User: The target is a thioesterase domain-containing protein: MSTSSFEQLILQCRQNSDFAPLLESIPYARLIGMRCLQLGEDVIFHLPAARDNIGNPTLPALHGGVIAGFMEHAAMLHLLMFMDMPHLPKIIDFSIDYLRAGHFRDTYAQCQVWRQGRRVTNVAISAWQTTRGEPIATARAHFKVDGA

The starting design is a 74-residue minibinder: HRTIIHKFKDGGEDYALVVNLDEDTGSILIVDAVTYADSEFRTESYFDEDGDVIVILTDLDNPDRVITVRVKVN

Modelled complex:
């Protein structure tokens, strides 16, 4: 998707107060079934339980790669939703701490922008299933935001 | 699973109830109360006479604070 078409999509989503079309435009977000919950001026990202996302069928438990992909895309989408970005942010690095097994149930994530620099933005991500105070994983991502 | 999202406000805070129903039986599997606030809730849920889901949220830090929400299923 070109930058101009993507910017138009974001403007449309803001006008409609509905970011579902933005998530649908991102193939990986569609693949894992990623949604968002728009709550006032904030967004909590939502990964509904889906069998295709299971990594350990015995427990069952979600695939760790799916949890990481969910949190990474949550960070990118948060930047697109809340920051004036003429270019798609490009990930520089992503680090994740797996704290608990992700069971077969809905997963939620919240993002905080730690620092917005001219070239790099730092995003912290927390993911949980039952209680936000007991996350299943935490992550930090750095994004290049200068279009180079 | 069938998922219903119901948004509401209480005490100046925005919430979403995420109600998961079994596609085969129609029973309530899980109800999650999602918010940016630091509040944590115990949830209880059941179907009323009209087939709507009643969710009762009890604040774990202040058990006298109880929120009752009706979520339309049909």
């Amino acid at each position: 998707m070109s930058t101009s078409s993507f910017e138009q999509l974001i403007l449309q989503c803001r006008q409609n107060s509905d970011f579902a079309p933005l998530l649908e435009s991102i193939p990986y977000a569609r693949l894992i079934g990623m949604r968002c919950l728009q709550l006032g001026e904030d967004v909590i990202f939502h990964l509904p339980a889906a069998r295709d996302n299971i990594g350990n069928p015995t427990l069952p438990a979600l695939h760790g790669g799916v949890i990481a992909g969910f949190m990474e895309h949550a960070a990118m989408l948060h930047l697109l939703m809340f920051m004036d970005m003429p270019h798609l942010p490009k990930i520089i690095d992503f680090s994740i701490d797996y704290l608990r097994a992700g069971h077969f149930r809905d997963t939620y994530a919240q993002c905080q922008v730690w620092r917005q620099g001219r070239r790099v933005t730092n995003v912290a991500i927390s993911a949980w299933q039952t209680t936000r105070g007991e996350p299943i994983a935490t992550a930090r991502a750095h994004f290049k935001v200068d279009g180079a | 699973h069938r998922t219903i999202i119901h948004k509401f406000k209480d005490g100046g805070e925005d919430y979403a109830l995420v109600v998961n129903l079994d596609e085969d039986t129609g029973s309530i599997l899980i109800v999650d109360a999602v918010t940016y606030a630091d509040s944590e809730f115990r949830t209880e849920s059941y179907f009323d006479e009209d087939g709507d889901v009643i969710v009762i949220l009890t604040d774990l830090d202040n058990p006298d604070r109880v929120i009752t929400v009706r979520v339309k299923v049909n």

Where do they meet?

Reply: Three binder strands cover a hydrophobic patch formed by target Leu37, Leu39, Ile44 and Tyr108. Around it, the target offers backbone groups and the charged residues Asp42, Arg105, Asp106 and Arg132. All structures and effects here are computed predictions, untested by experiment.

User: With the start as the current lead, what does p.Asp32Pro/p.Val34Met do?

Reply: Binder Asp32 forms a salt bridge with target Arg105 and hydrogen-bonds to Tyr108, while binder Val34 rests on target Leu37, Ile44 and Tyr108. The mutant is a large predicted loss. It cannot be placed reliably, so its contacts are unknown. Proline may disrupt the third strand as well as removing the charge, but methionine could contribute.

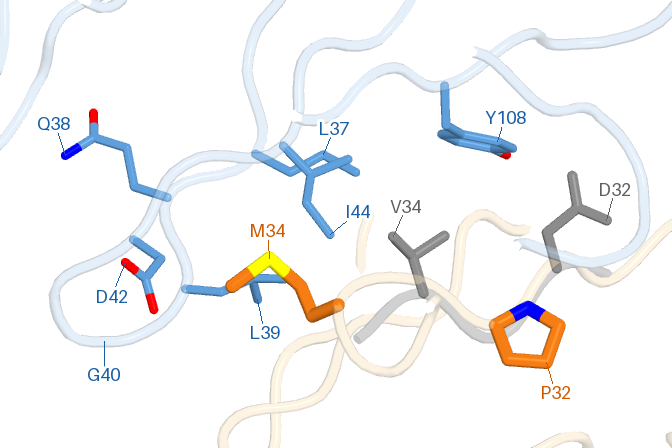
Binder p.Asp32Pro/p.Val34Met is overlaid on the earlier pose, with old side chains gray, new ones orange and target residues, including Leu37, Ile44 and Tyr108, blue. These views use one predicted model apiece and draw its polar contacts as dashes; the text follows the consensus of the predictions, so the two can differ.

User: What about p.Thr35Asp?

Reply: Binder Thr35, on the third strand, only grazes target Leu39, Ile44 and Arg132. Predicted binding is essentially unchanged. Aspartate's backbone bonds to target Arg132 while binder Ala37 loses its equivalent bond, possibly an even trade.

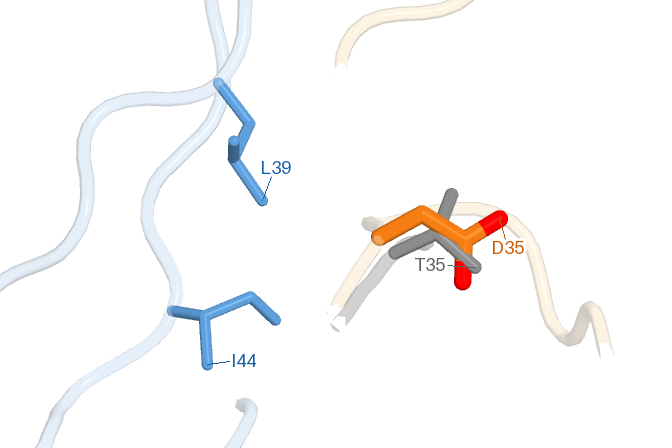
Binder p.Thr35Asp is shown beside target Leu39 and Ile44.

User: How does p.Tyr15Phe/p.Tyr36Asn fare?

Reply: Binder Tyr15 hardly reaches target Leu39. Binder Tyr36, in a loop, lies against target Leu39 and Asp42, its backbone bonding to Arg132. The calculation favors this mutant, which becomes the current lead. Asn36 hydrogen-bonds to target Asp42 and the Leu39 backbone, Phe15 stays peripheral, and binder Asn20 loses its bond to target Asp106. The small amide plausibly suits this polar edge, though neither mutation is tested alone.

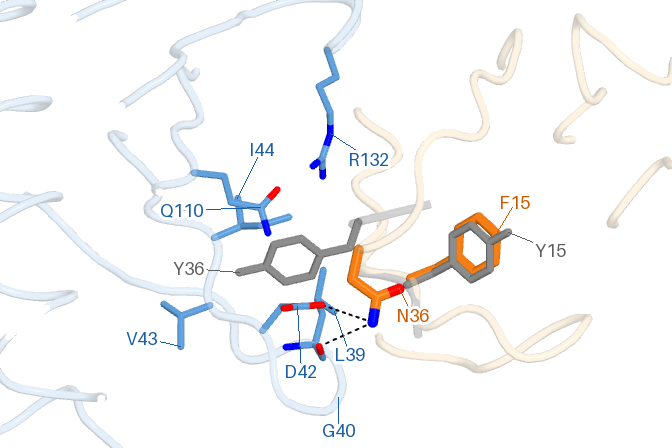
Binder p.Tyr15Phe/p.Tyr36Asn appears with target Leu39, Asp42 and Arg132.

User: And p.Asn36Ser/p.Ala37Gly?

Reply: Binder Asn36 makes those bonds, and Ala37 now just brushes target Arg132. The prediction is about level, so the current lead stays. Serine touches target Asp42 and its backbone bonds to Gln110, while glycine's backbone bonds to target Arg132, perhaps compensating for the amide.

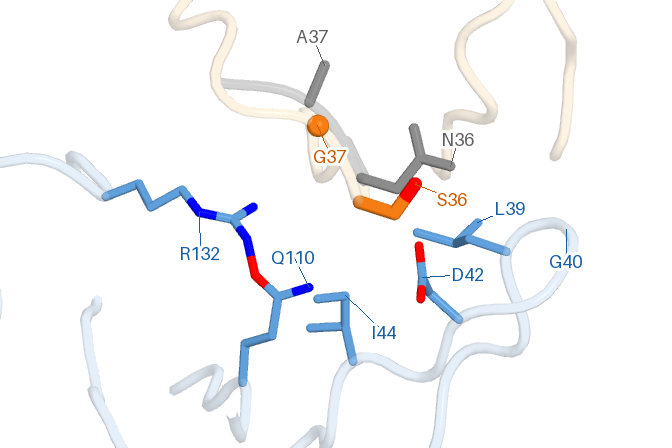
Binder p.Asn36Ser/p.Ala37Gly is drawn with target Asp42, Gln110 and Arg132.

User: What happens with p.Lys7Gln/p.Ala16Trp?

Reply: Binder Lys7 hydrogen-bonds to the backbone of target Gln38, and binder Ala16 sits on target Leu37. Predicted binding is weaker. Glutamine loses the bond, while tryptophan picks one up and spreads over target Leu37, Gln38 and Leu39. Binder Asn36 loses its hydrogen bonds, suggesting that the bulky ring shifts the binder.

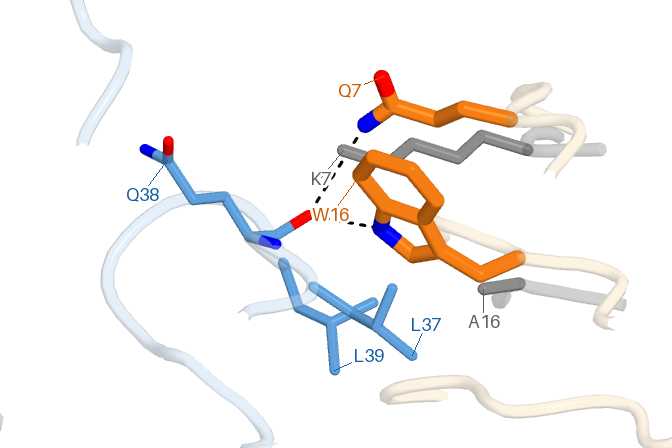
Binder p.Lys7Gln/p.Ala16Trp is shown with target Leu37, Gln38 and Leu39.

User: What does p.Asp14Ala do?

Reply: Binder Asp14, on the second strand, leans on target Leu39. The calculation has no clear preference, and aspartate stays. Alanine keeps the contact, so the charge seems dispensable.

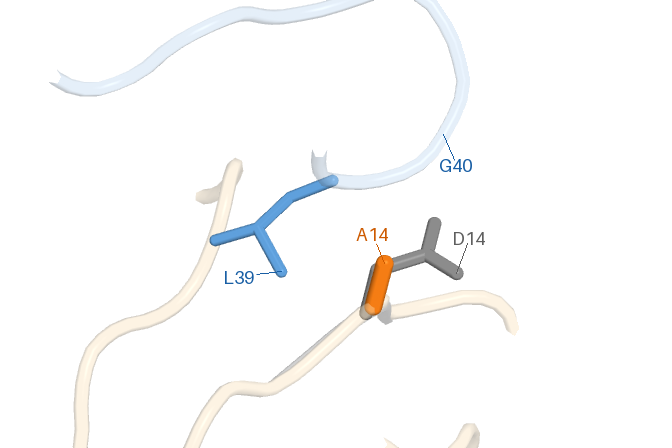
Binder p.Asp14Ala appears beside target Leu39 and Gly40.

User: How about p.Ile5Asn/p.Val34Phe?

Reply: Binder Ile5 and Val34 both touch target Leu37, with valine also covering Ile44 and Tyr108. This pair is disfavored by the calculation. Phenylalanine keeps valine's partners and asparagine bonds to target Arg35, but binder Lys7, Ile30 and Thr35 lose contacts. Uncovering target Leu37, crowding the center, or both could be responsible.

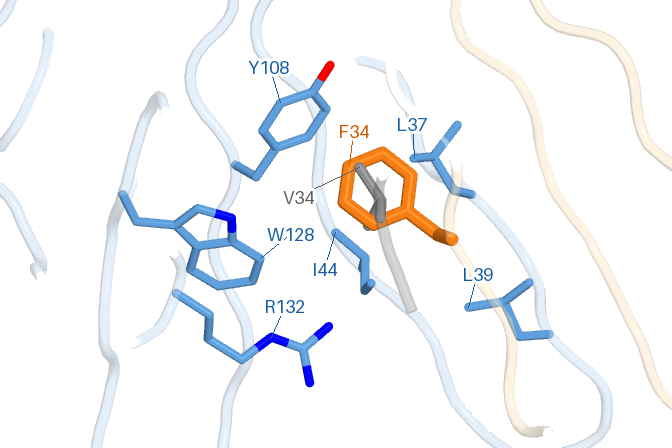
Binder p.Val34Phe is shown among target Leu37, Ile44 and Tyr108.

User: And p.Asp14Met/p.Asp32Tyr?

Reply: Binder Asp14 touches target Leu39, while binder Asp32 engages target Arg105 and Tyr108, close to the like-charged Asp106. Predicted binding is much weaker. Methionine keeps its contact. Tyrosine reaches target Tyr108, Trp128 and Thr130, but the salt bridge and the hydrogen bond to Tyr108 disappear, which is probably the main cost.

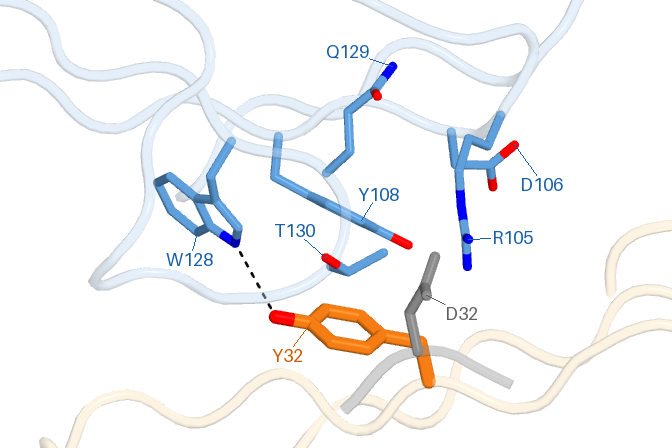
Binder p.Asp32Tyr is drawn with target Arg105, Tyr108, Trp128 and Thr130.

User: What about p.Asp14His?

Reply: Binder Asp14 again starts with only its contact to target Leu39. The result is a predicted gain, and His14 joins the current lead. Histidine lies against target Leu39 and Gly40 and hydrogen-bonds to the Gly40 backbone, so a closer fit to that loop likely helps.

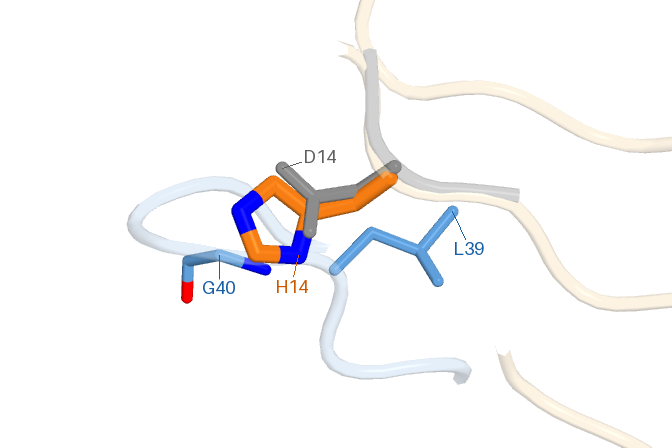
Binder p.Asp14His appears with target Leu39 and Gly40.

User: How does p.Lys7Tyr compare?

Reply: Binder Lys7 reaches from the first strand to the backbone of target Gln38. Predicted binding hardly moves, and lysine is retained. Tyrosine instead rests on target Leu39, apparently making up for the hydrogen bond with nonpolar contact.

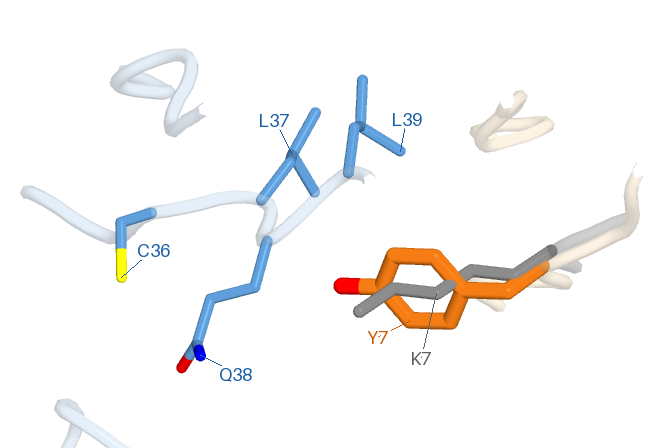
Binder p.Lys7Tyr is shown near target Gln38 and Leu39.

User: What comes of p.Phe15Tyr/p.Thr35Ile?

Reply: Binder Phe15 skims target Leu39, and the backbone of binder Thr35 now bonds to target Arg132. The calculation disfavors the mutant. Both contacts persist, so they leave the loss unexplained.

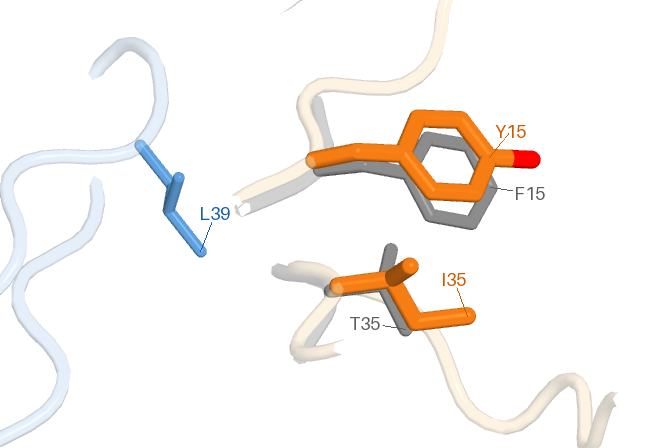
Binder p.Phe15Tyr/p.Thr35Ile is drawn beside target Leu39.

User: And p.His14Ser?

Reply: Binder His14 touches target Leu39 and Gly40 and bonds to the latter's backbone. The mutation is roughly neutral in the calculation, so histidine stays. Serine keeps the Leu39 contact and the bond, suggesting that the ring itself is unnecessary.

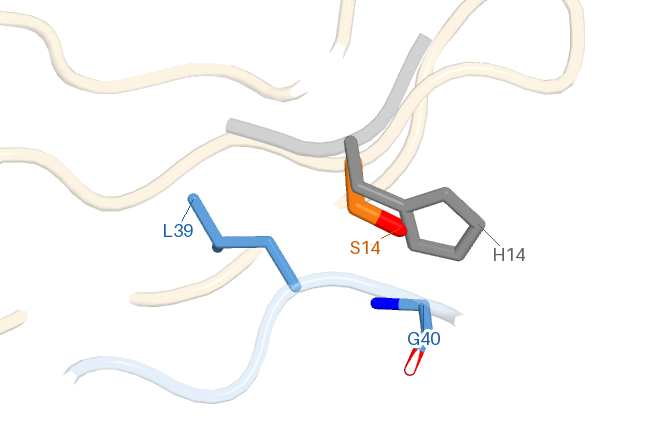
Binder p.His14Ser appears next to target Leu39 and Gly40.

User: What does p.His1Met/p.Ile30Ala do?

Reply: Binder His1 lightly touches target Ala49 and Asp106, and binder Ile30, on the third strand, lies against target Arg105. Predicted binding is stronger, making this the current lead. Methionine remains marginal, alanine scarcely reaches Arg105, and binder Asn20 regains its bond to target Asp106. A smaller residue 30 may let that edge settle, but the two effects cannot be separated.

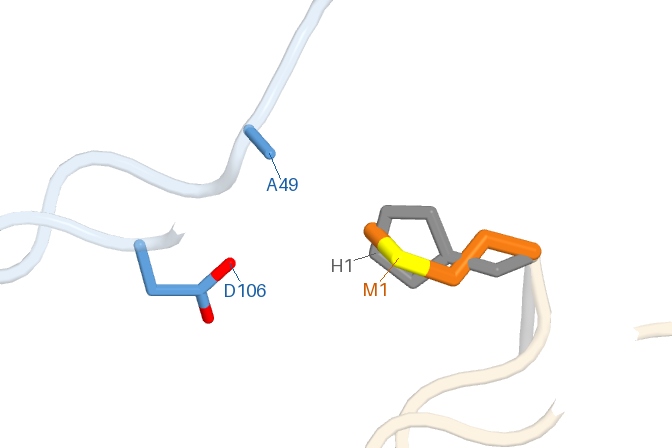
Binder p.His1Met is shown with target Ala49 and Asp106.

User: How about p.Phe15Ile?

Reply: Binder Phe15 has only a glancing contact with target Leu39. There is no clear predicted change, and phenylalanine stays. Isoleucine is equally peripheral, which may explain the tolerance. Elsewhere, binder Lys7 gains contact with target Leu39, and binder Asn36 loses its bond to target Asp42.

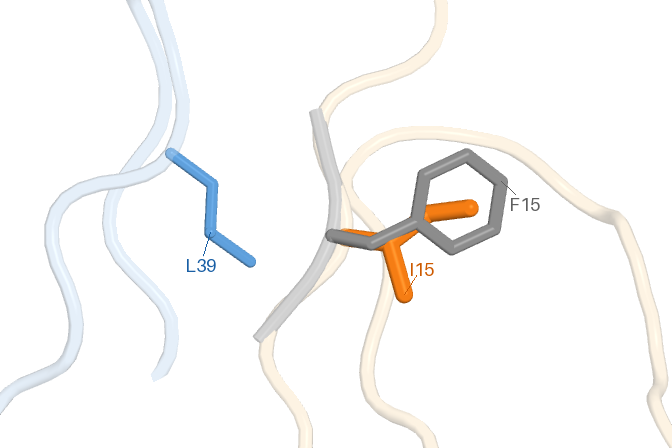
Binder p.Phe15Ile is drawn near target Leu39.

User: What happens with p.Ile5Leu/p.Glu40Arg?

Reply: Binder Ile5 covers target Leu37. Binder Glu40, in a loop, lies along target Arg132 and bonds to the Gly133 backbone. The pair gives a predicted loss. Leucine keeps its partner, but arginine finds no stable contact, possibly because target Arg132 repels it.

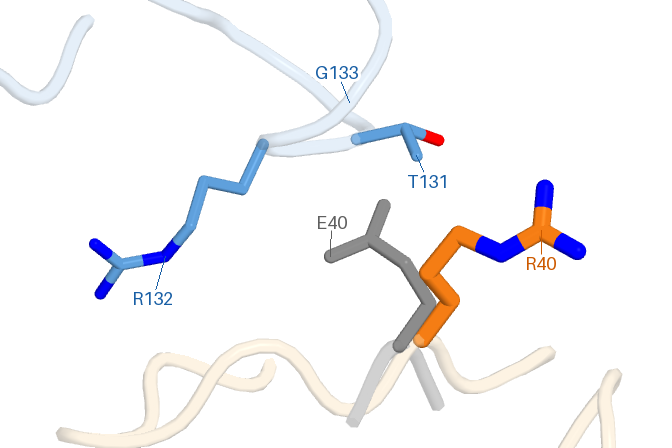
Binder p.Glu40Arg appears with target Thr131, Arg132 and Gly133.

User: And p.Lys7Gly/p.Asn36His?

Reply: Binder Lys7 and Asn36 bond to the target's Gln38 backbone and Asp42, respectively. The calculation strongly disfavors this mutant. Glycine makes no lasting contact, and histidine touches target Asp42 without bonding to it, though its backbone bonds to Arg132. Other mutants lose either original bond harmlessly, so the cause may be their joint loss or glycine loosening the strand.

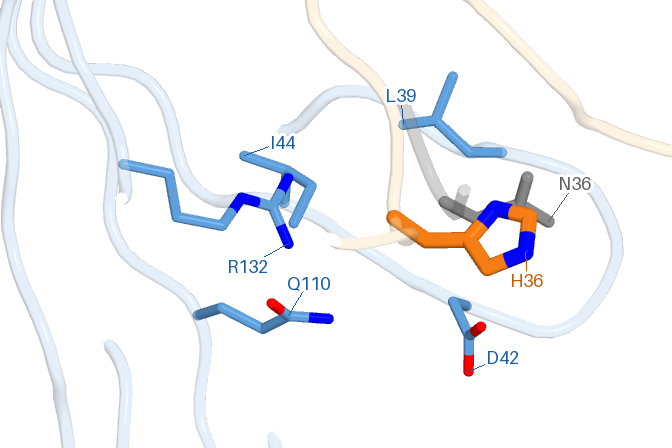
Binder p.Asn36His is shown with target Leu39, Asp42 and Arg132.

User: What about p.Ile5Gln?

Reply: Binder Ile5, on the first strand, sits against target Leu37. A large predicted loss follows. Glutamine still touches Leu37, reaches target Arg35 and bonds to His46, while binder Glu40 loses its bond to target Gly133. The added contacts apparently cannot offset putting a polar amide against a hydrophobic surface.

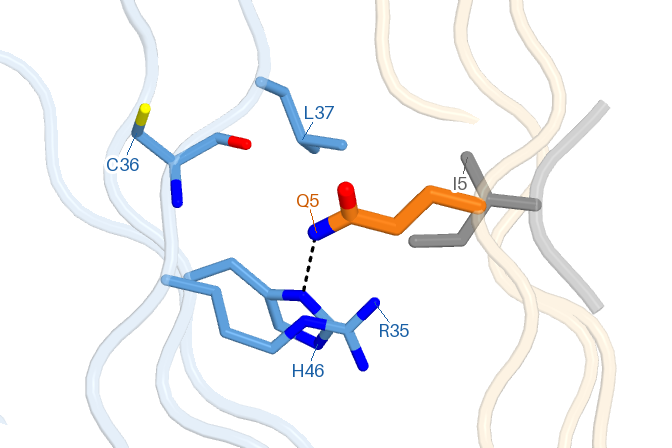
Binder p.Ile5Gln is drawn among target Arg35, Leu37 and His46.

User: How does p.Ala30Gln fare?

Reply: Binder Ala30 is almost out of reach of target Arg105. Predicted binding is similar, so alanine remains. Glutamine restores contact with Arg105, which suggests that packing there matters little.

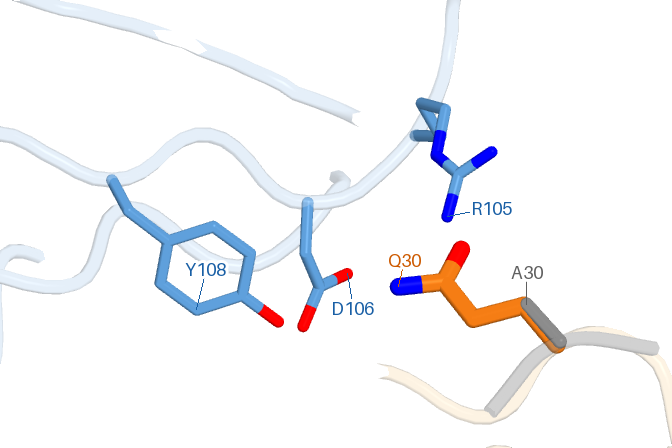
Binder p.Ala30Gln appears beside target Arg105, Asp106 and Tyr108.

User: And p.Met1Ala/p.Glu40Phe?

Reply: Binder Met1 grazes target Ala49 and Asp106, while binder Glu40 touches target Arg132 and bonds to Gly133. Predicted binding weakens. Alanine has no consistent contact, and phenylalanine lies on target Arg132 and Gly133 without the hydrogen bond. That missing bond is a plausible cause, though the change at position 1 may contribute.

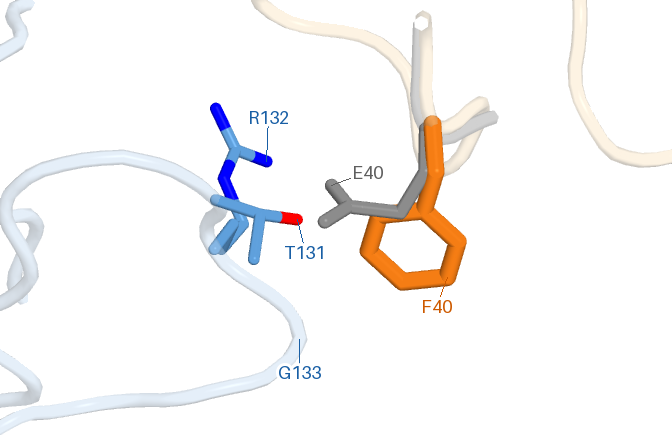
Binder p.Glu40Phe is shown with target Thr131, Arg132 and Gly133.

User: Which design ranks highest overall?

Reply: It is the current lead, carrying p.His1Met/p.Asp14His/p.Tyr15Phe/p.Ile30Ala/p.Tyr36Asn: MRTIIHKFKDGGEHFALVVNLDEDTGSILAVDAVTNADSEFRTESYFDEDGDVIVILTDLDNPDRVITVRVKVN

Its predicted binding is much stronger than the start's, and its interface is modelled with confidence.

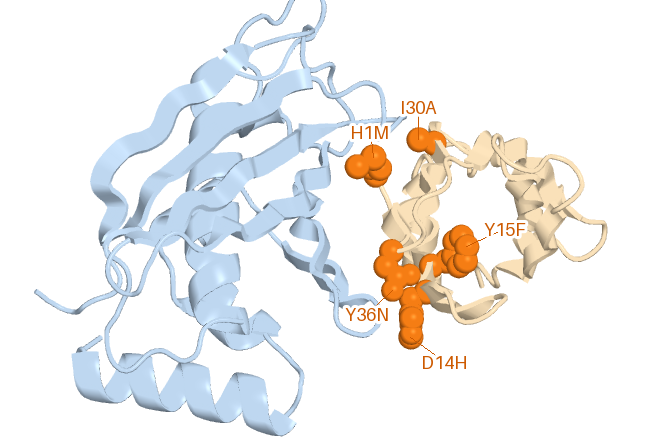
The whole complex shows the target in pale blue and the binder in pale orange, with side chains that differ from the start as orange spheres.

User: What does this target want from a binder?

Reply: The predictions favor a compact nonpolar center, with binder Ile5, Ala16, Val18 and Val34 covering target Leu37, Ile44 and Tyr108. The evidence is clearest at position 5, where glutamine alone is very costly. Beside this center, binder Asp32 pairs with target Arg105 and Tyr108, and both double mutants replacing it fall far behind.

Around the rim, they favor polar side chains: histidine or serine at binder position 14 for the target's Gly40 backbone, a small residue such as asparagine at 36 for target Asp42, and glutamate at 40 for target Arg132 and Gly133. Binder position 7 accepts lysine or tyrosine, 15 phenylalanine or isoleucine, and 30 alanine or glutamine.

They argue against a polar residue at binder position 5. Less certainly, because those mutations come in pairs, they also disfavor bulk at 16 or 34, proline or tyrosine at 32, glycine at 7, and arginine or phenylalanine at 40.